The starting design is a 63-residue, three-helix minibinder set against a largely helical site on a DUF4168 domain-containing protein from Flavobacteriaceae.

Target sequence: MKTFYLSLICCFTLVSSTYSQAREEKAKKKYEAEMDRKQDEYISDFLATIEVDDFQKEIITQSMKSYFEEFKNINMLQVRDVQRQELIQNLDNTHFVDLKAMVSEDTMSKIMDALKGKWKKETNREKKKRLKKEKKKNKN

Starting binder: GDAELQAEIEVLADEVLAALRGAGIDPQQVQEYLHYKYMMFIFDSNPNADILRRLAEAVEERL

This is the structural model for those sequences.
């Protein structure tokens, strides 16, 4: 619970600080470049976990990038929340029509989970740290 | 539970907007930043991404 409250407070603080800097072109370019890098890394890390060939990976990559761009554009629209949710629902229902014909239903479901933040990568290091914590033995 | 979490999110949305209006900051620009931050939480695998999304929606409802 405290971690959740700290996250919310951090969002509030960052909003105030970032808004003060929103008028600076350097800060905006830095945020956009960092987002692009993280998006590419996220998509690449996700695709390494599914069984598709290199051609399919490229198609899926471009489709996921396009989805995130459209999602961003919808969230920048000055519309009410109900209208925004309808636009997102329509995007979810229509964006992947061609992709659905090229991948298994299971693969498409995994793609949707990744787009909605329901997929989380656990690194080998994080897995090792988690397993180490689960063992209560001292050294040896 | 979830109802208690949502109530806390609604209170925070009120507090964020009151502070921003008191500072003369355009709340629409702040709301746009919150959606941007939501995407960053997704890419960082932050477990609070859904909470941030709900905060952004709560702020939008008050505009």
């Amino acid at each position: 619970m405290k971690t959740f409250y700290l996250s919310l407070i951090c969002c509030f603080t960052l909003v105030s600080s970032t808004y003060s800097q929103a008028r600076e072109e350097k800060a905006k370019k830095k945020y956009e470049a960092e987002m692009d890098r993280k998006q590419d890394e996220y998509i690449s890390d996700f695709l390494a976990t599914i069984e598709v060939d290199d051609f399919q990976k490229e198609i899926i990559t471009q489709s996921m990038k396009s989805y995130f761009e459209e999602f961003k554009n919808i969230n920048m629209l000055q519309v009410r929340d109900v209208q925004r949710q309808e636009l997102i629902q329509n995007l979810d229902n229509t964006h992947f029509v061609d992709l659905k014909a090229m991948v298994s239903e299971d693969t498409m479901s995994k793609i949707m989970d990744a787009l909605k933040g329901k997929w989380k990568k656990e690194t080998n290091r994080e897995k090792k740290k988690r397993l180490k914590k689960e063992k209560k033995k001292n050294k040896n | 539970g979830d109802a208690e979490l949502q109530a806390e999110i609604e209170v925070l949305a009120d507090e964020v907007l009151a502070a921003l209006r008191g500072a003369g900051i355009d709340p629409q620009q702040v709301q746009e930043y919150l959606h941007y931050k939501y995407m960053m939480f997704i890419f960082d695998s932050n477990p609070n991404a859904d909470i941030l999304r709900r905060l952004a929606e709560a702020v939008e409802e008050r505009l």

All structures and effects described here are model predictions, untested by experiment. Helix 2 supplies most of the interface, laying Y36, M39 and F43 against a surface that includes target M35, F68 and K72. Helix 1 follows the target's hydrophobic N-terminal helix, and the end of helix 3 lies beside target D81 and R84.

## Mutant 1: I9->W

I9, in helix 1, has no persistent target contact. With tryptophan there, predicted affinity is essentially unchanged, and the start remains the incumbent. W9 only grazes target Y5, and the pose shifts, trading helix 1 packing for helix 2 contacts in what may be an even exchange.

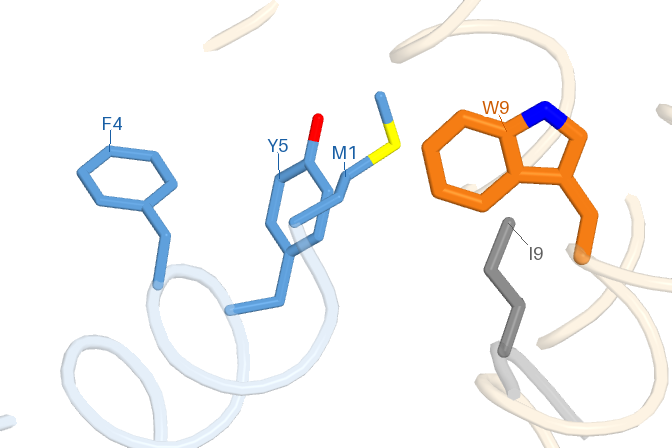
I9->W near target F4 and Y5, with the old side chain gray, the new one orange and target residues blue. Dashes in these pictures mark polar contacts in a single prediction; the text follows the consensus of the predictions, so the two can differ.

## Mutant 2: E57->R

E57, in helix 3, hydrogen-bonds to target Q85 but sits close to the like charge of target D81. Predicted affinity rises sharply, and this mutant becomes the incumbent. R57 lies against both residues and forms a salt bridge with D81. Turning repulsion into attraction is the likely cause, though the pose also shifts, bringing binder H35 onto target F71.

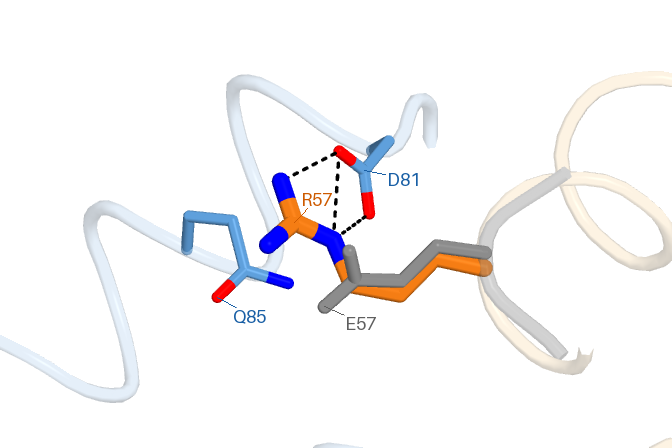
E57->R beside target D81 and Q85.

## Mutant 3: M40->Q and F43->Y

In helix 2, M40 touches target E34 and K38, while F43 nestles among target K38, Q39, Y42 and F68. The pair is predicted to be severely damaging and is dropped. The binder can no longer be placed reliably. Added polarity may disturb the packing, but either change could be responsible.

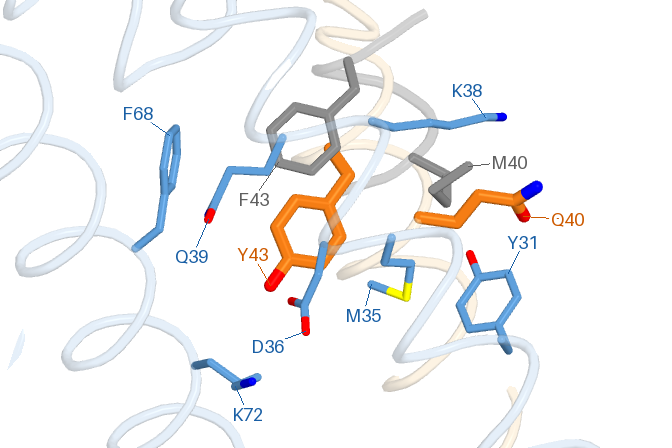
M40->Q and F43->Y with target M35, K38, Q39 and F68.

## Mutant 4: I25->M and S45->G

Both are loop positions: I25 brushes target V15, and S45 hydrogen-bonds to the backbone of target K121. Predicted affinity increases, so both changes are carried forward. M25 reaches target S16 and Y19, while G45 has no lasting contact. Methionine's reach or glycine's backbone freedom could help; the two cannot be separated here.

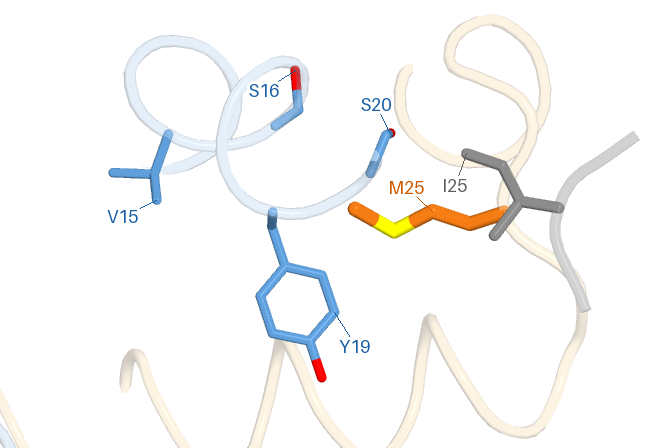
I25->M near target V15, S16 and Y19.

## Mutant 5: Q31->R and R53->K

Q31, in helix 2, hydrogen-bonds to the target backbone at N75 and L77; R53, in helix 3, leans on target F71. The changes are predicted to be tolerated, and the incumbent stays. R31 meets target Q78 but approaches the positive target R84, and K53 loses contact, so gains and losses may cancel.

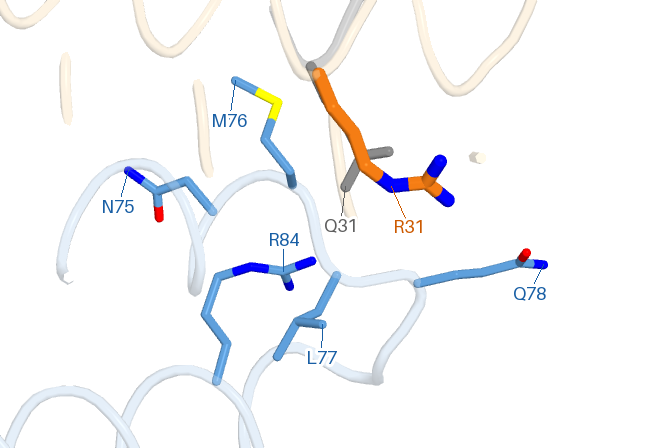
Q31->R with target N75, L77, Q78 and R84.

## Mutant 6: E60->D

E60, in helix 3, forms a salt bridge with target R84 while lying near the acidic target D81. Predicted affinity holds level, and glutamate is retained. D60 keeps both the attraction and the repulsion, which probably explains why shortening the side chain matters little.

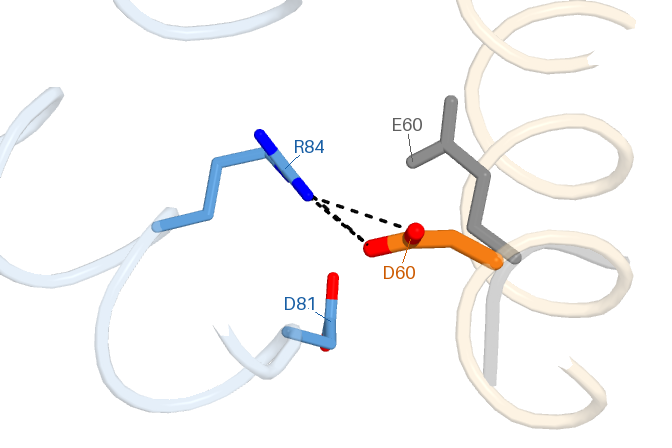
E60->D beside target D81 and R84.

## Mutant 7: F43->N and R57->M

F43 now contacts target M35 as well as K38, Q39, Y42 and F68, and R57 pairs with target D81. This mutant is far inferior by the score and is discarded. No dependable binding arrangement emerges. Removing a large nonpolar group and a salt bridge together plausibly costs too much, though their shares are unknown.

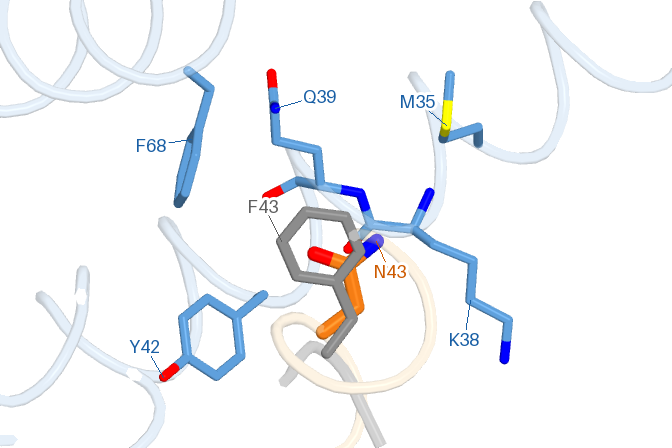
F43->N among target M35, K38, Q39, Y42 and F68.

## Mutant 8: Q31->R and M40->E

Q31 still bonds to the target backbone at N75 and L77, and M40 rests against target M35 and K38. The combination is predicted to be advantageous and becomes the incumbent. R31 lies along target M76 and Q78, despite the nearby charge of R84, while E40 keeps the M35 contact. Binder E32 gains a salt bridge to target K72 but also nears the target's own E32. Since Q31->R brought no gain in mutant 5, E40 may be the useful change, perhaps suiting this lysine-rich face, although R53->K could have masked a benefit there.

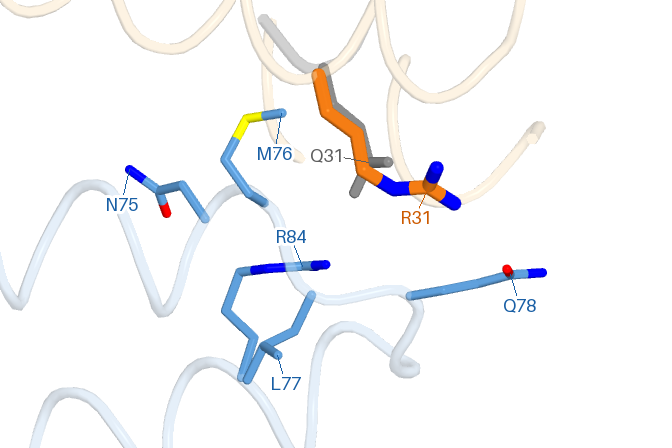
Q31->R with target M76, Q78 and R84.

## Mutant 9: E61->M

Near the end of helix 3, E61 forms a salt bridge with target R80 and a hydrogen bond to the backbone of target D81. Predicted affinity hardly moves, and the incumbent stands. M61 keeps only packing against D81, suggesting that those polar contacts bring little net benefit.

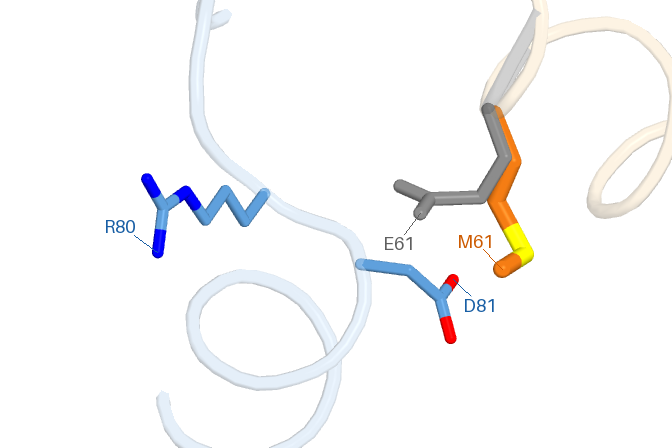
E61->M beside target R80 and D81.

## Mutant 10: E15->M and N48->W

E15, in helix 1, has no regular target partner, while loop residue N48 touches target F4. The mutant ties with the incumbent by the score and is set aside. M15 remains unengaged and W48 still meets F4, so the extra hydrophobic surface apparently finds nothing new to cover.

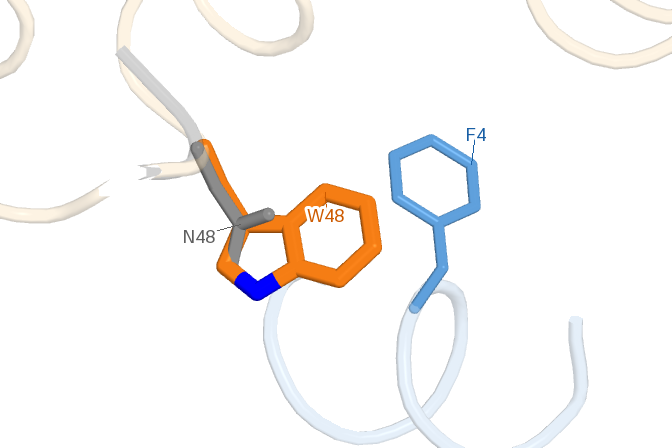
N48->W next to target F4.

## Mutant 11: L52->W and R53->N

In helix 3, L52 contacts target F12, and R53 rests on target F71 while hydrogen-bonding to target N75. Predicted affinity stays about the same, and neither change is kept. Both new residues lose steady contact. The old interactions may be dispensable, or offset by a new salt bridge from binder E40 to target K38.

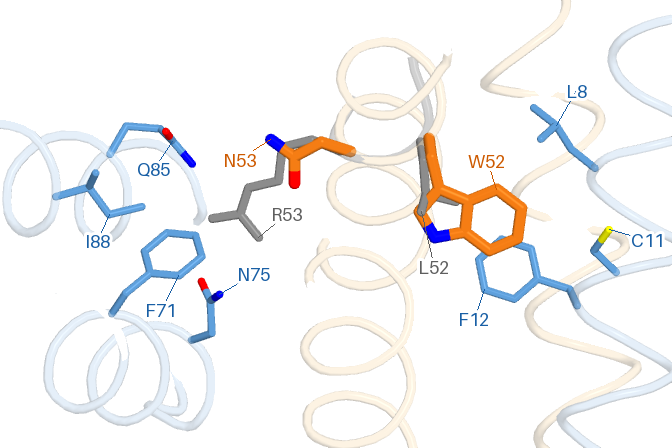
L52->W and R53->N near target F12, F71 and N75.

## Mutant 12: N48->E and D50->E

N48 sits against target F4, and D50, early in helix 3, pairs with target K118. These changes are predicted to be tolerated, without displacing the incumbent. E48 stays on F4, but E50 loses the salt bridge, which may be worth little in competition with water.

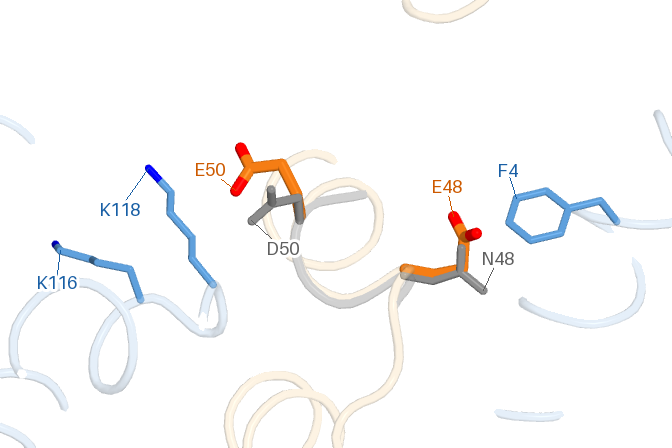
N48->E and D50->E with target F4, K116 and K118.

## Mutant 13: L12->A

L12, in helix 1, lies against target I9. Trimming it leaves predicted affinity much as it was, and leucine stays. A12 touches target Y5 instead, suggesting that this part of the interface can readjust at little cost.

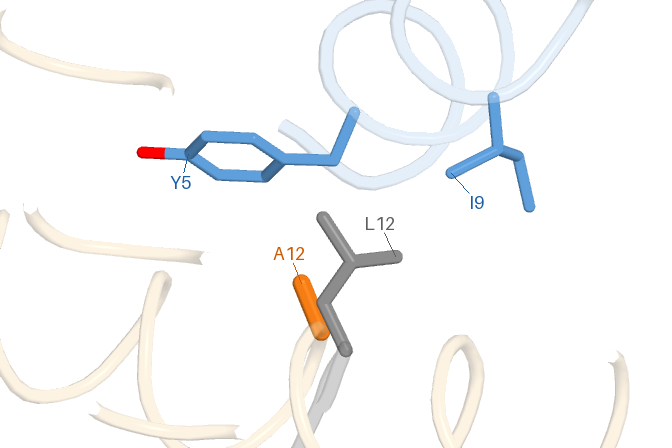
L12->A near target Y5 and I9.

## Mutant 14: L20->N and H35->L

L20, in helix 1, makes no consistent target contact; H35, in helix 2, fits against target F71, K72 and N75 and hydrogen-bonds to the last. Predicted affinity falls steeply, and the pair is rejected. L35 retains only packing with N75, N20 skims target F12, T13 and S16, and binder R31 leaves target M76 and Q78. Losing histidine's ring and hydrogen bond is a plausible cause, but a polar residue at 20 could also destabilize the binder's fold.

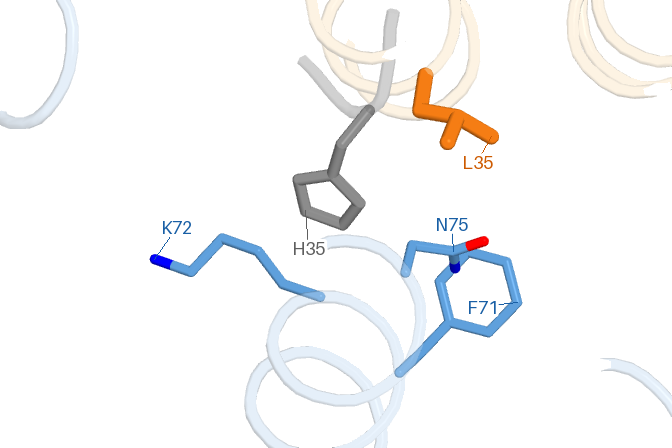
H35->L against target F71, K72 and N75.

## Mutant 15: F43->L and E61->A

F43 occupies its site between target M35, K38, Q39, Y42 and F68, while E61 engages target R80 and D81. The outcome is neutral by the score, so the incumbent remains. L43 loses M35 and F68 but holds the rest, and A61 disengages. Leucine seems to provide enough nonpolar bulk, and position 61 again looks dispensable.

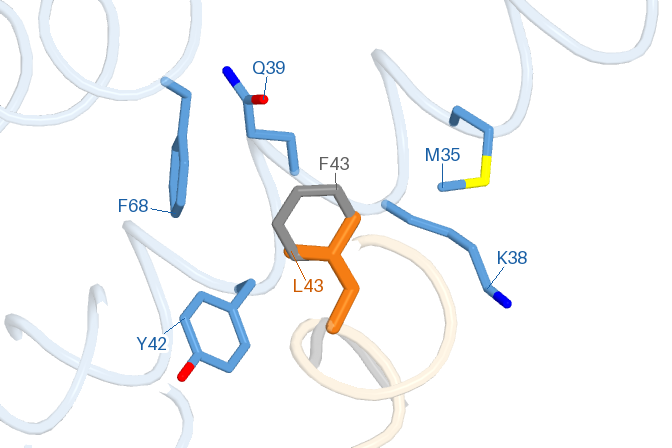
F43->L among target M35, K38, Q39, Y42 and F68.

## Mutant 16: L12->F and A23->G

In helix 1, L12 contacts target I9 and A23 just reaches target S20. Predicted affinity shows no clear change, and neither is adopted. F12 and G23 of the binder keep the same partners. Together with the alanine mutant, this suggests that size matters little at position 12.

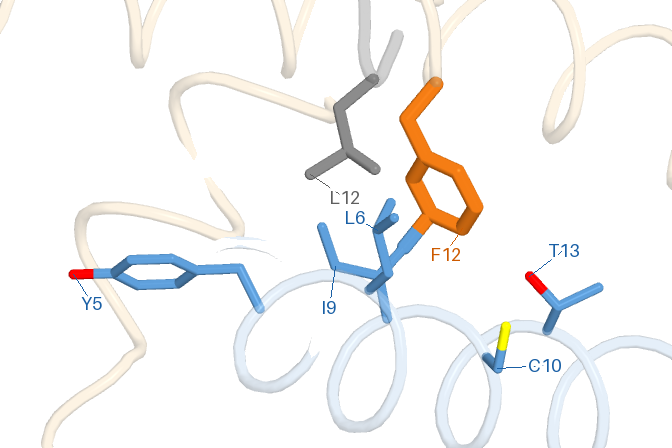
L12->F near target Y5, I9 and T13.

## Mutant 17: I51->T and E61->R

I51, in helix 3, touches target F4, and E61 bridges to target R80 beside D81. The mutant is comparable by the score, leaving the incumbent in place. T51 loses contact, while R61 forms a salt bridge with D81. Unlike the charge reversal at 57, this exchanges one salt bridge for another, which may explain the lack of gain.

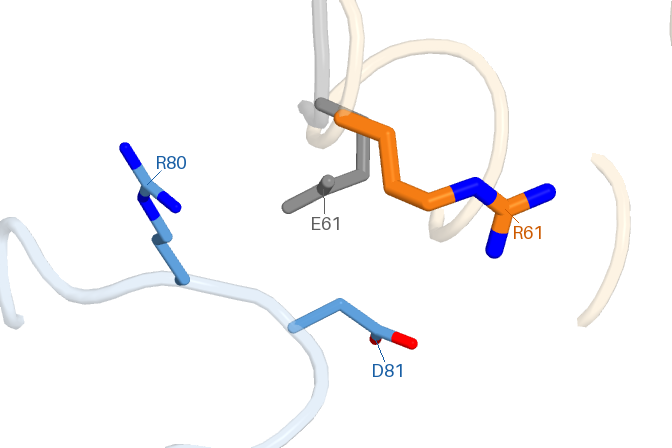
E61->R beside target R80 and D81.

## Mutant 18: F43->L

Here F43, with its contacts to target M35, K38, Q39, Y42 and F68, is changed alone. Leucine is predicted to be tolerated, though phenylalanine is retained. L43 again holds K38, Q39 and Y42, and the backbone hydrogen bond to target K121 survives. An aromatic ring therefore appears unnecessary.

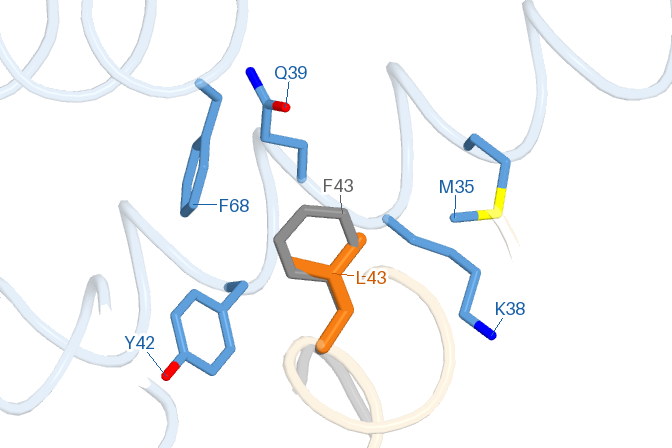
F43->L with target M35, K38, Q39, Y42 and F68.

## Mutant 19: H35->E and I42->F

H35 engages target F71, K72 and N75, and I42, further along helix 2, contacts target Y42 and G117. Predicted affinity decreases, and the incumbent is kept. E35 touches target K72, N75 and M76 but loses F71 and the hydrogen bond; binder Y38 also leaves F71. F42 adds contacts with target F68 and K116. Disruption around F71 may outweigh these, although the bulkier F42 could itself be at fault.

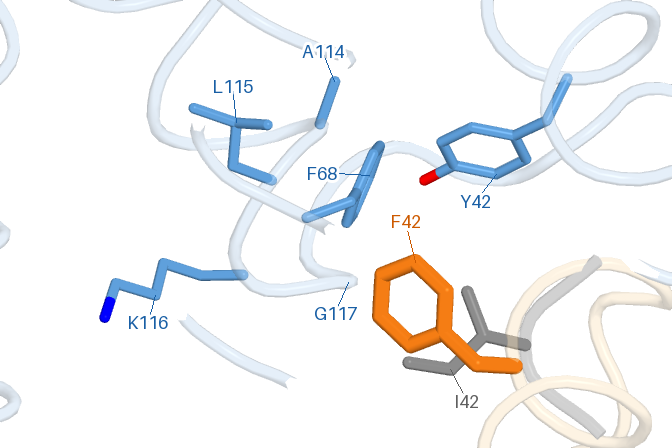
I42->F near target Y42, F68, K116 and G117.

## What the predictions favor

The best design overall is mutant 8, far superior to the start by the score. It carries I25->M, Q31->R, M40->E, S45->G and E57->R.

Final binder: GDAELQAEIEVLADEVLAALRGAGMDPQQVREYLHYKYMEFIFDGNPNADILRRLARAVEERL

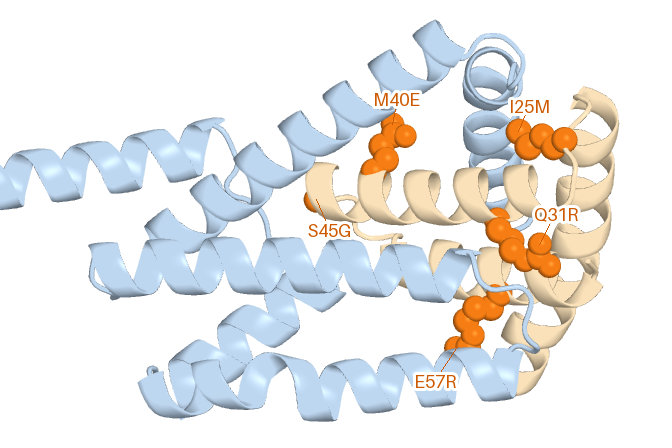
The final complex, with the target pale blue, the binder pale orange and side chains that differ from the start as orange spheres.

The clearest predicted preference is for arginine rather than an acid at binder position 57, opposite target D81. M25 with G45, and R31 with E40, are favored as pairs, with individual credit unresolved.

Helix 2 carries most of the modelled interface, with H35, Y36, Y38, M39, I42 and F43 covering the target surface around M35, Y42, F68, F71 and K72; positions 36, 38 and 39 are never varied. The predictions favor histidine at 35, where it can both pack and hydrogen-bond, and a sizeable nonpolar residue, phenylalanine or leucine, at 43. They argue against leucine or glutamate at 35 and tyrosine or asparagine at 43, although each of those comes with a second change.

Binder positions 12, 48 and 61 accept quite different side chains, and extra bulk at 9, 12 or 48 brings no predicted gain. Overall, the predictions favor keeping the helix 2 packing intact and facing target D81 with a positive charge from position 57.